# A nanobody against a Thermus HypC/HybG/HupF chaperone

The starting design is a 113-residue nanobody that meets its target, a HypC/HybG/HupF family hydrogenase formation chaperone from Thermus, with all three CDR loops and part of its framework.

Target sequence: MCLAIPGRIVELLDENDHFAVVEVAGVRRKINVDLLKQEGVRPGDWVLIHVGFAMSKVSEEQAQAQLRLLAMLDEEAQAVEEVQGYRFD

Starting nanobody: DVQLVESGGGLVQPGGSLRLSCAASESIASVLALAWYRQGPGEQRELVAVIFSDGSSGYADSVKGRFTISRDNAKNMVYLLMSNLRPEDTAVYYCNRIRKAPWGQGTQVTVSS

Numbering is sequential along each chain and follows no antibody scheme. In CDR2, binder F52 rests against target H50, V51, F53 and M55, while binder D54 and S56 hydrogen-bond to target H50. Binder L32 in CDR1 meets target V51 and Y86, and framework L47 covers target D34, L35 and F53. In CDR3, I98 lies against target F53 and F88, and R99 against target H18.

All structures and binding effects here are computed predictions, not experimental findings. Each variant is built on and compared with the best design so far, called the reference.

## Across the three loops

Problem: Estimate whether V50S in CDR2 with R99K in CDR3 improves, impairs or maintains binding.

Solution: It likely impairs binding, and both mutations are dropped. In the reference, binder V50 contacts target L35 and binder R99 contacts target H18. The variant cannot be placed reliably. Serine may give up a useful hydrophobic contact, but the two effects cannot be separated.

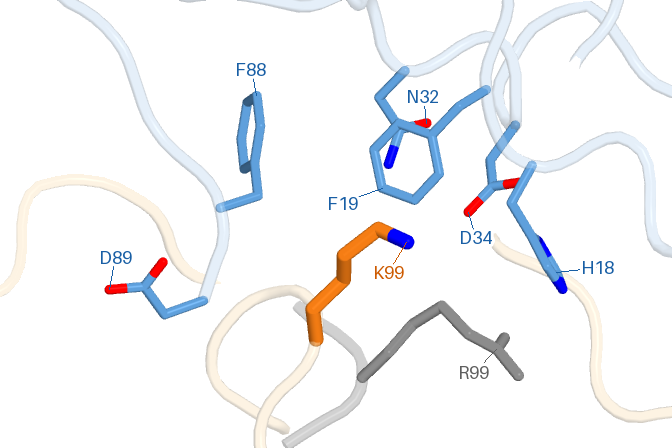
R99K is overlaid on the earlier pose near target H18, F19 and D34, with the old side chain gray, the new one orange and target residues blue. Each close-up shows one of several predicted models, with close polar atoms joined by dashes; the description keeps to bonds found in a majority of the models.

Problem: Would you expect L32I in CDR1 with F52Y in CDR2 to destabilise the complex?

Solution: Yes, it is likely destabilised, so the reference stays. Binder L32 and F52 both lean on target V51, and no dependable pose emerges for their replacements. Altered branching or an added hydroxyl could disturb this largely hydrophobic patch.

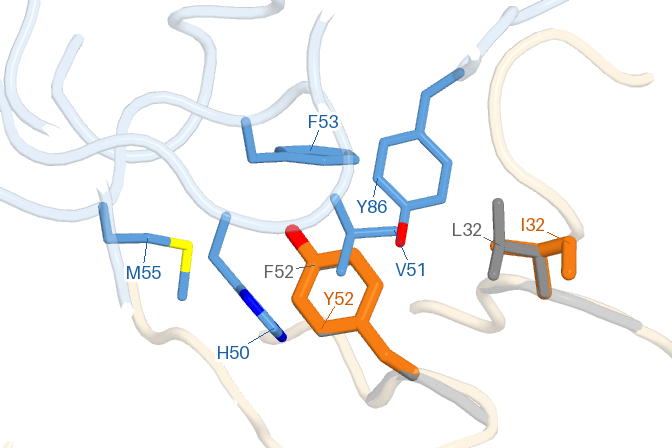
L32I and F52Y are overlaid on the earlier pose beside target H50, V51, F53, M55 and Y86.

Problem: Would a variant with L32E in CDR1 and Y59R in CDR2 bind better or worse than the reference?

Solution: It is predicted to bind better and becomes the reference. Binder E32 keeps the contact with target V51 but loses Y86, while R59, like the tyrosine, only grazes target L35. Elsewhere, binder V50 reaches target F53, and binder D61 gains a contact with target Q38 and a backbone hydrogen bond to target L35. These additions may explain the gain, though neither mutation can be credited alone.

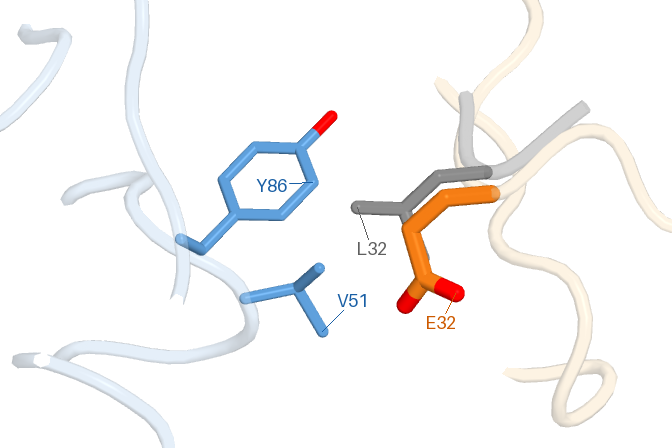
L32E is shown with target V51 and Y86.

Problem: Explain briefly how K100D in CDR3 changes binding.

Solution: It erodes predicted binding, so K100 stays. The lysine has no lasting target contact, and the variant's placement is uncertain, so contacts offer no explanation. A new negative charge might be repelled by nearby target D89.

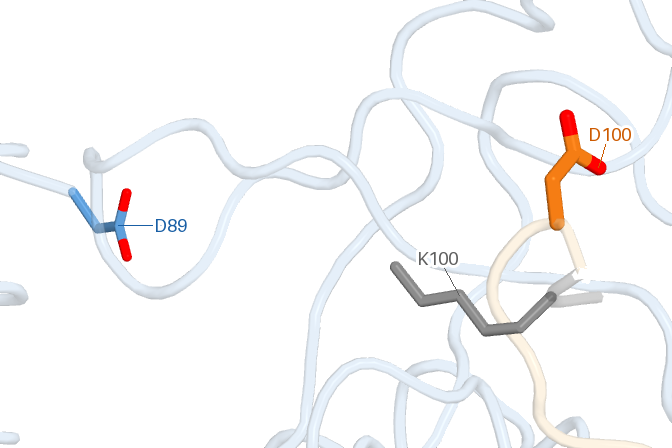
K100D is shown with target D89.

## Along CDR2

Problem: State whether R59I is favourable or unfavourable for binding.

Solution: It is predicted to be favourable and is carried forward. Both side chains only skim target L35. A nonpolar residue may suit that neighbour, but no change in contacts accounts for the gain.

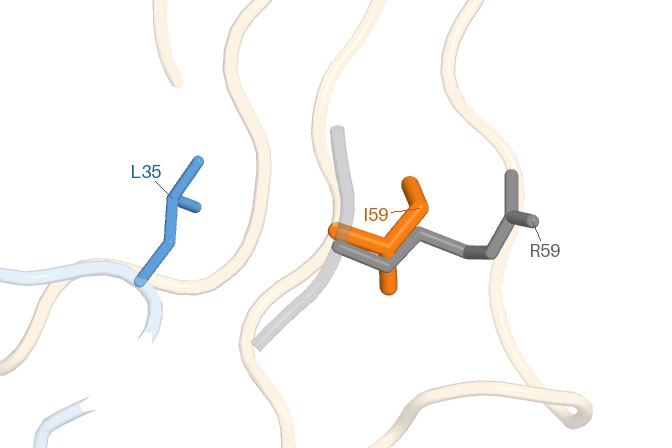
R59I is shown with target L35.

Problem: How should the I59L variant rank against the reference?

Solution: It falls below the reference in predicted binding, so I59 stays. Leucine brushes target L35 as lightly as isoleucine does, but neighbouring binder A60 loses its contact with that residue. Since the side chains are isomers, shape seems to matter beyond hydrophobicity.

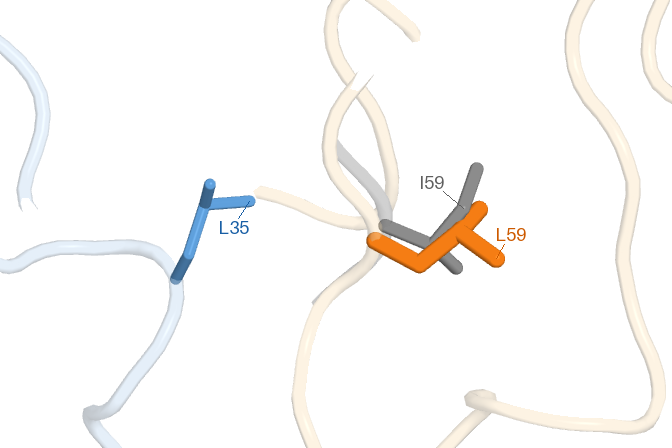
I59L is shown with target L35.

Problem: Estimate whether F52E improves, impairs or maintains binding.

Solution: It likely impairs binding severely and is discarded. The phenyl ring sits against target H50, V51, F53 and M55, whereas the glutamate variant finds no reliable pose. Trading a ring for a charge on this mostly nonpolar surface probably costs both packing and hydration.

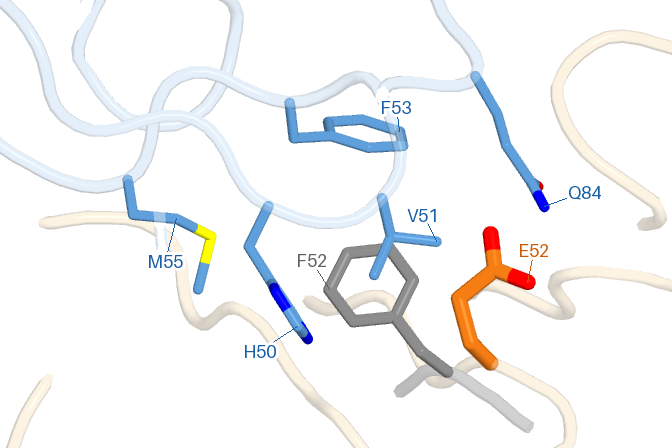
F52E is shown with target H50, V51, F53 and M55.

Problem: Would you expect D54T to destabilise the complex?

Solution: Yes, the complex is likely destabilised, and D54 stays. Aspartate hydrogen-bonds to target H50, which threonine hardly reaches. The carboxylate appears to be the better partner for this histidine.

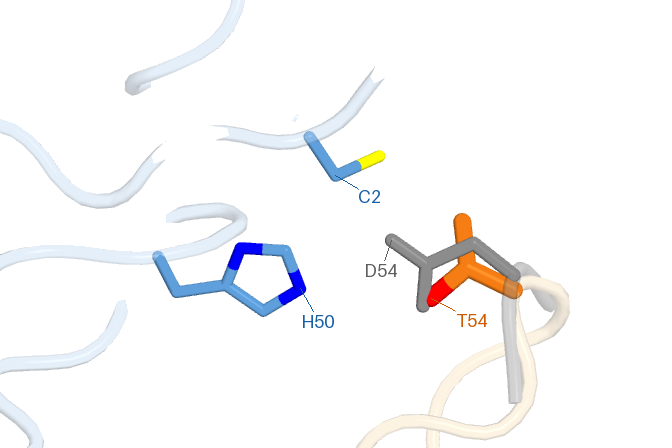
D54T is shown with target C2 and H50.

## Around target F53

Problem: Would the CDR3 variant I98N bind better or worse than the reference?

Solution: It is predicted to bind far better and becomes the reference. Isoleucine lies against target F53, Y86 and F88. Asparagine keeps only F53 of these, but its amide hydrogen-bonds to target N32.

The nanobody also shifts. Binder Q44 meets target N16, and binder R99 hydrogen-bonds to target H18 and rests on target F19. Binder V50 and A60 lose their packing with target L35, and binder D61 loses its backbone bond to it. The new contacts apparently outweigh those given up.

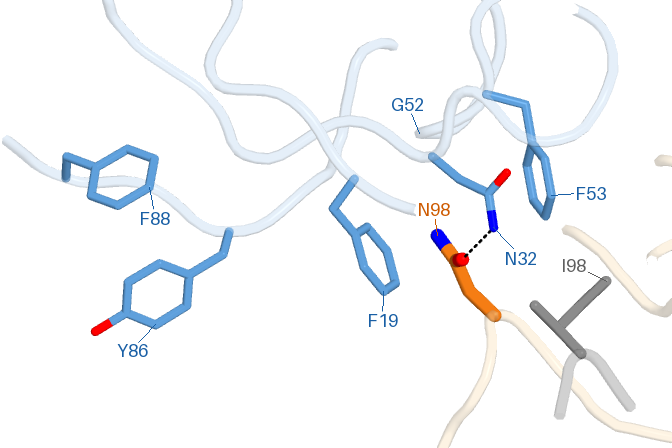
I98N is shown with target N32, F53, Y86 and F88.

Problem: Explain briefly how F52K changes binding.

Solution: It sharply erodes predicted binding, so F52 stays. Without the ring against target H50, V51, F53 and M55, no trustworthy pose emerges. Both charges now fare badly here, suggesting that the patch needs a nonpolar partner.

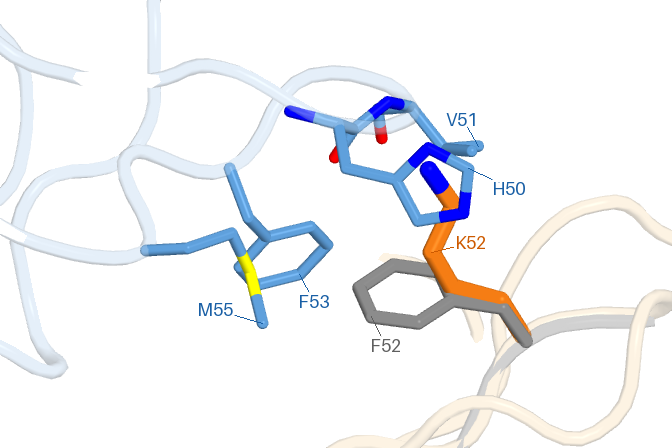
F52K is overlaid on the earlier pose beside target H50, V51, F53 and M55.

Problem: State whether F52I with R99N is favourable or unfavourable for binding.

Solution: The pair is predicted to be strongly unfavourable and is dropped. Of the ring's partners, binder I52 retains only target V51. Binder N99 merely grazes target H18, F19 and N32, losing arginine's hydrogen bond to target H18 and salt bridge with target D34. Gains elsewhere, including a hydrogen bond from binder Y37 to target D34, do not seem to compensate. Either mutation could dominate the loss.

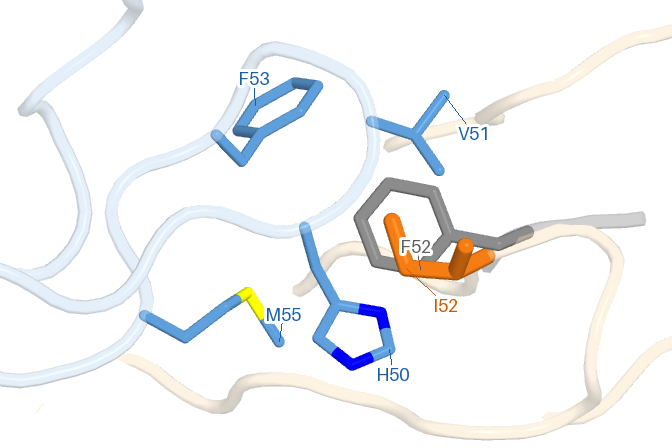
F52I is shown with target H50, V51, F53 and M55.

## CDR2 and its neighbouring loops

Problem: How should the CDR2 variant S57F rank against the reference?

Solution: It is about level in predicted binding, and S57 stays. Serine and phenylalanine both make only glancing contact with target M55, so the ring seems to add little useful packing.

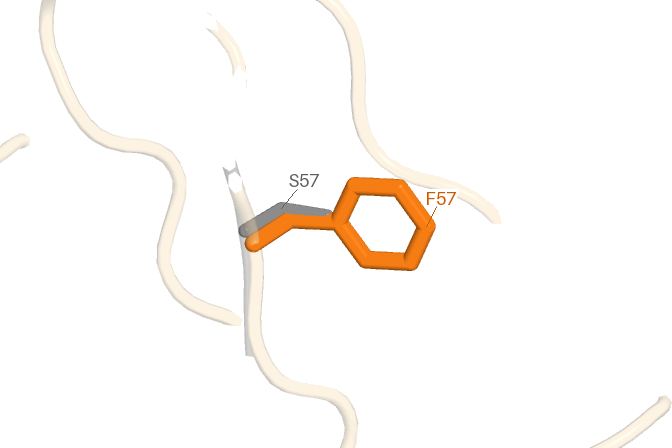
S57F is shown with no target residue close enough to draw.

Problem: Estimate whether E32D in CDR1 with F52Y improves, impairs or maintains binding.

Solution: It likely impairs binding, and neither mutation is kept. In the current reference, binder E32 hydrogen-bonds to target Q84. The shorter aspartate loses that bond and contacts target V51, while tyrosine keeps all of phenylalanine's partners. Lost reach is a plausible cause, but the tyrosine hydroxyl may also carry a cost.

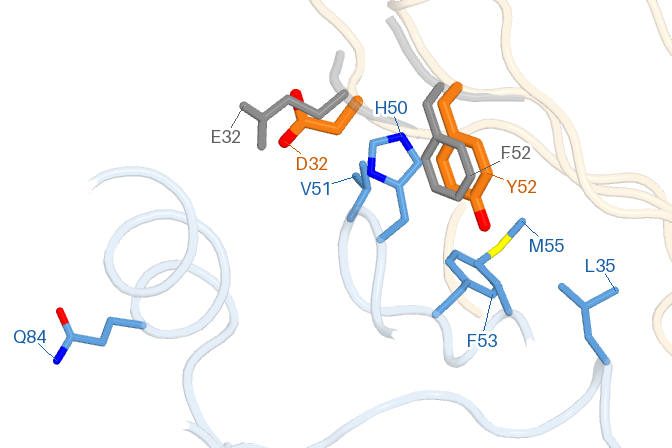
E32D and F52Y are shown with target H50, V51, F53, M55 and Q84.

Problem: Would you expect I59M to destabilise the complex?

Solution: No, stability likely stays about the same, and I59 is retained. Both side chains sit at the fringe of target L35. Flexible methionine may adapt where leucine does not, though their own contacts do not distinguish them.

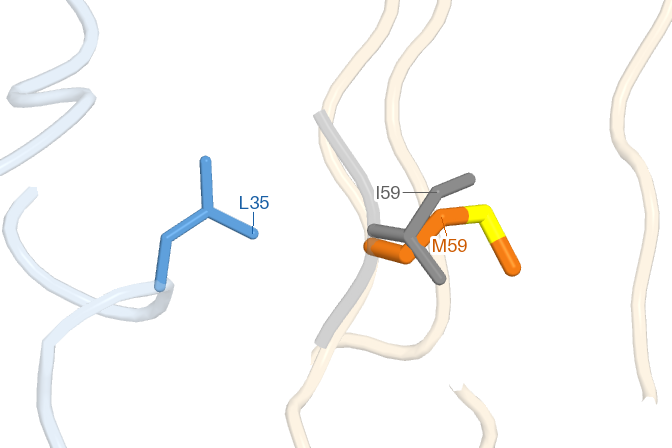
I59M is shown with target L35.

Problem: Would the CDR3 variant N98H bind better or worse than the reference?

Solution: It is predicted to bind far worse, so N98 stays. Histidine keeps the contact with target F53 and adds target F88, but loses the hydrogen bond to target N32. As with isoleucine, extra aromatic contact seems a poor substitute for a well-placed amide.

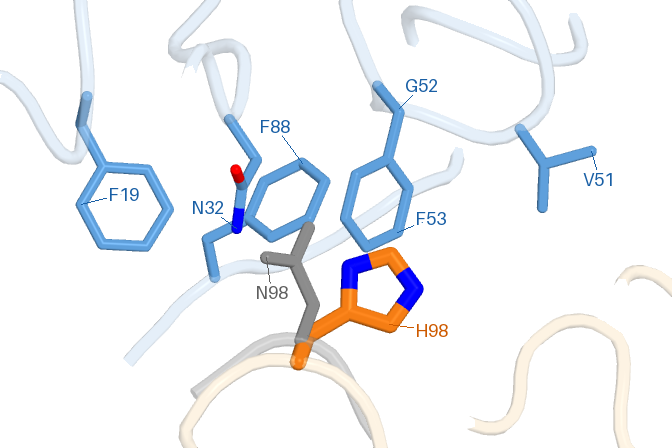
N98H is shown with target N32, F53 and F88.

Problem: Explain briefly how F52L with D54A changes binding.

Solution: The pair erodes predicted binding and is not kept. Leucine holds on to target H50, V51 and M55 but misses F53. Alanine cannot replace aspartate's hydrogen bond to target H50, and binder S56 loses its bond to that histidine too. Both mutations may contribute.

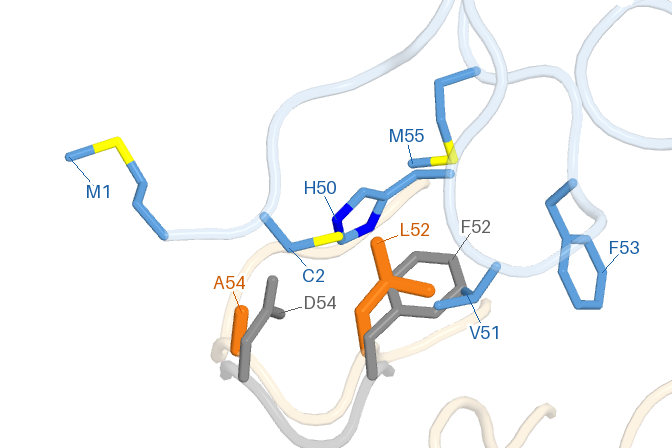
F52L and D54A are shown with target H50, V51, F53 and M55.

## The whole interface

The best design carries L32E, Y59I (by way of arginine) and I98N. It is predicted to bind far better than the start, and its interface is modelled with confidence.

Final nanobody: DVQLVESGGGLVQPGGSLRLSCAASESIASVEALAWYRQGPGEQRELVAVIFSDGSSGIADSVKGRFTISRDNAKNMVYLLMSNLRPEDTAVYYCNRNRKAPWGQGTQVTVSS

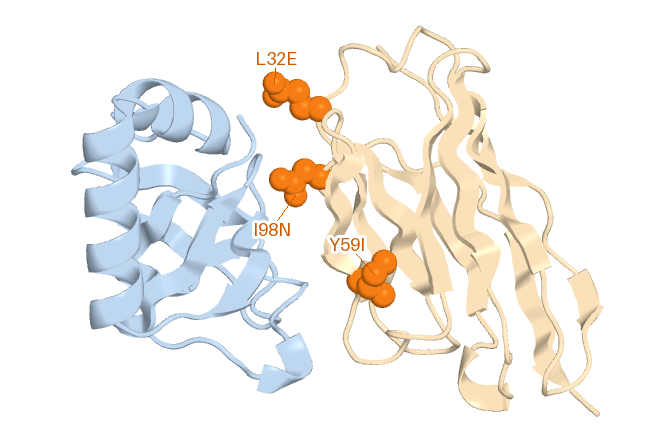
The final complex shows the target in pale blue and the binder in pale orange, with side chains that differ from the start as orange spheres.

In CDR2, the predictions favour phenylalanine at binder position 52 against target H50, V51, F53 and M55, with binder D54 and S56 hydrogen-bonding to target H50. In CDR3, they favour a small amide at 98 that bonds to target N32 while touching target F53. The long, positive R99 beside it reaches target H18, F19 and D34, and binder E32 reaches target Q84, although neither position is tested alone. Binder A33, L47 and V50 supply nonpolar packing around target L35 and F53. At the rim, isoleucine or methionine suits binder position 59, and a ring at 57 brings no clear benefit.

The predictions argue against either charge at binder position 52, threonine at 54, leucine or arginine at 59, isoleucine or histidine at 98, and aspartate at 100. Tyrosine, isoleucine and leucine at 52 also appear only in variants predicted to bind worse, though always alongside another mutation.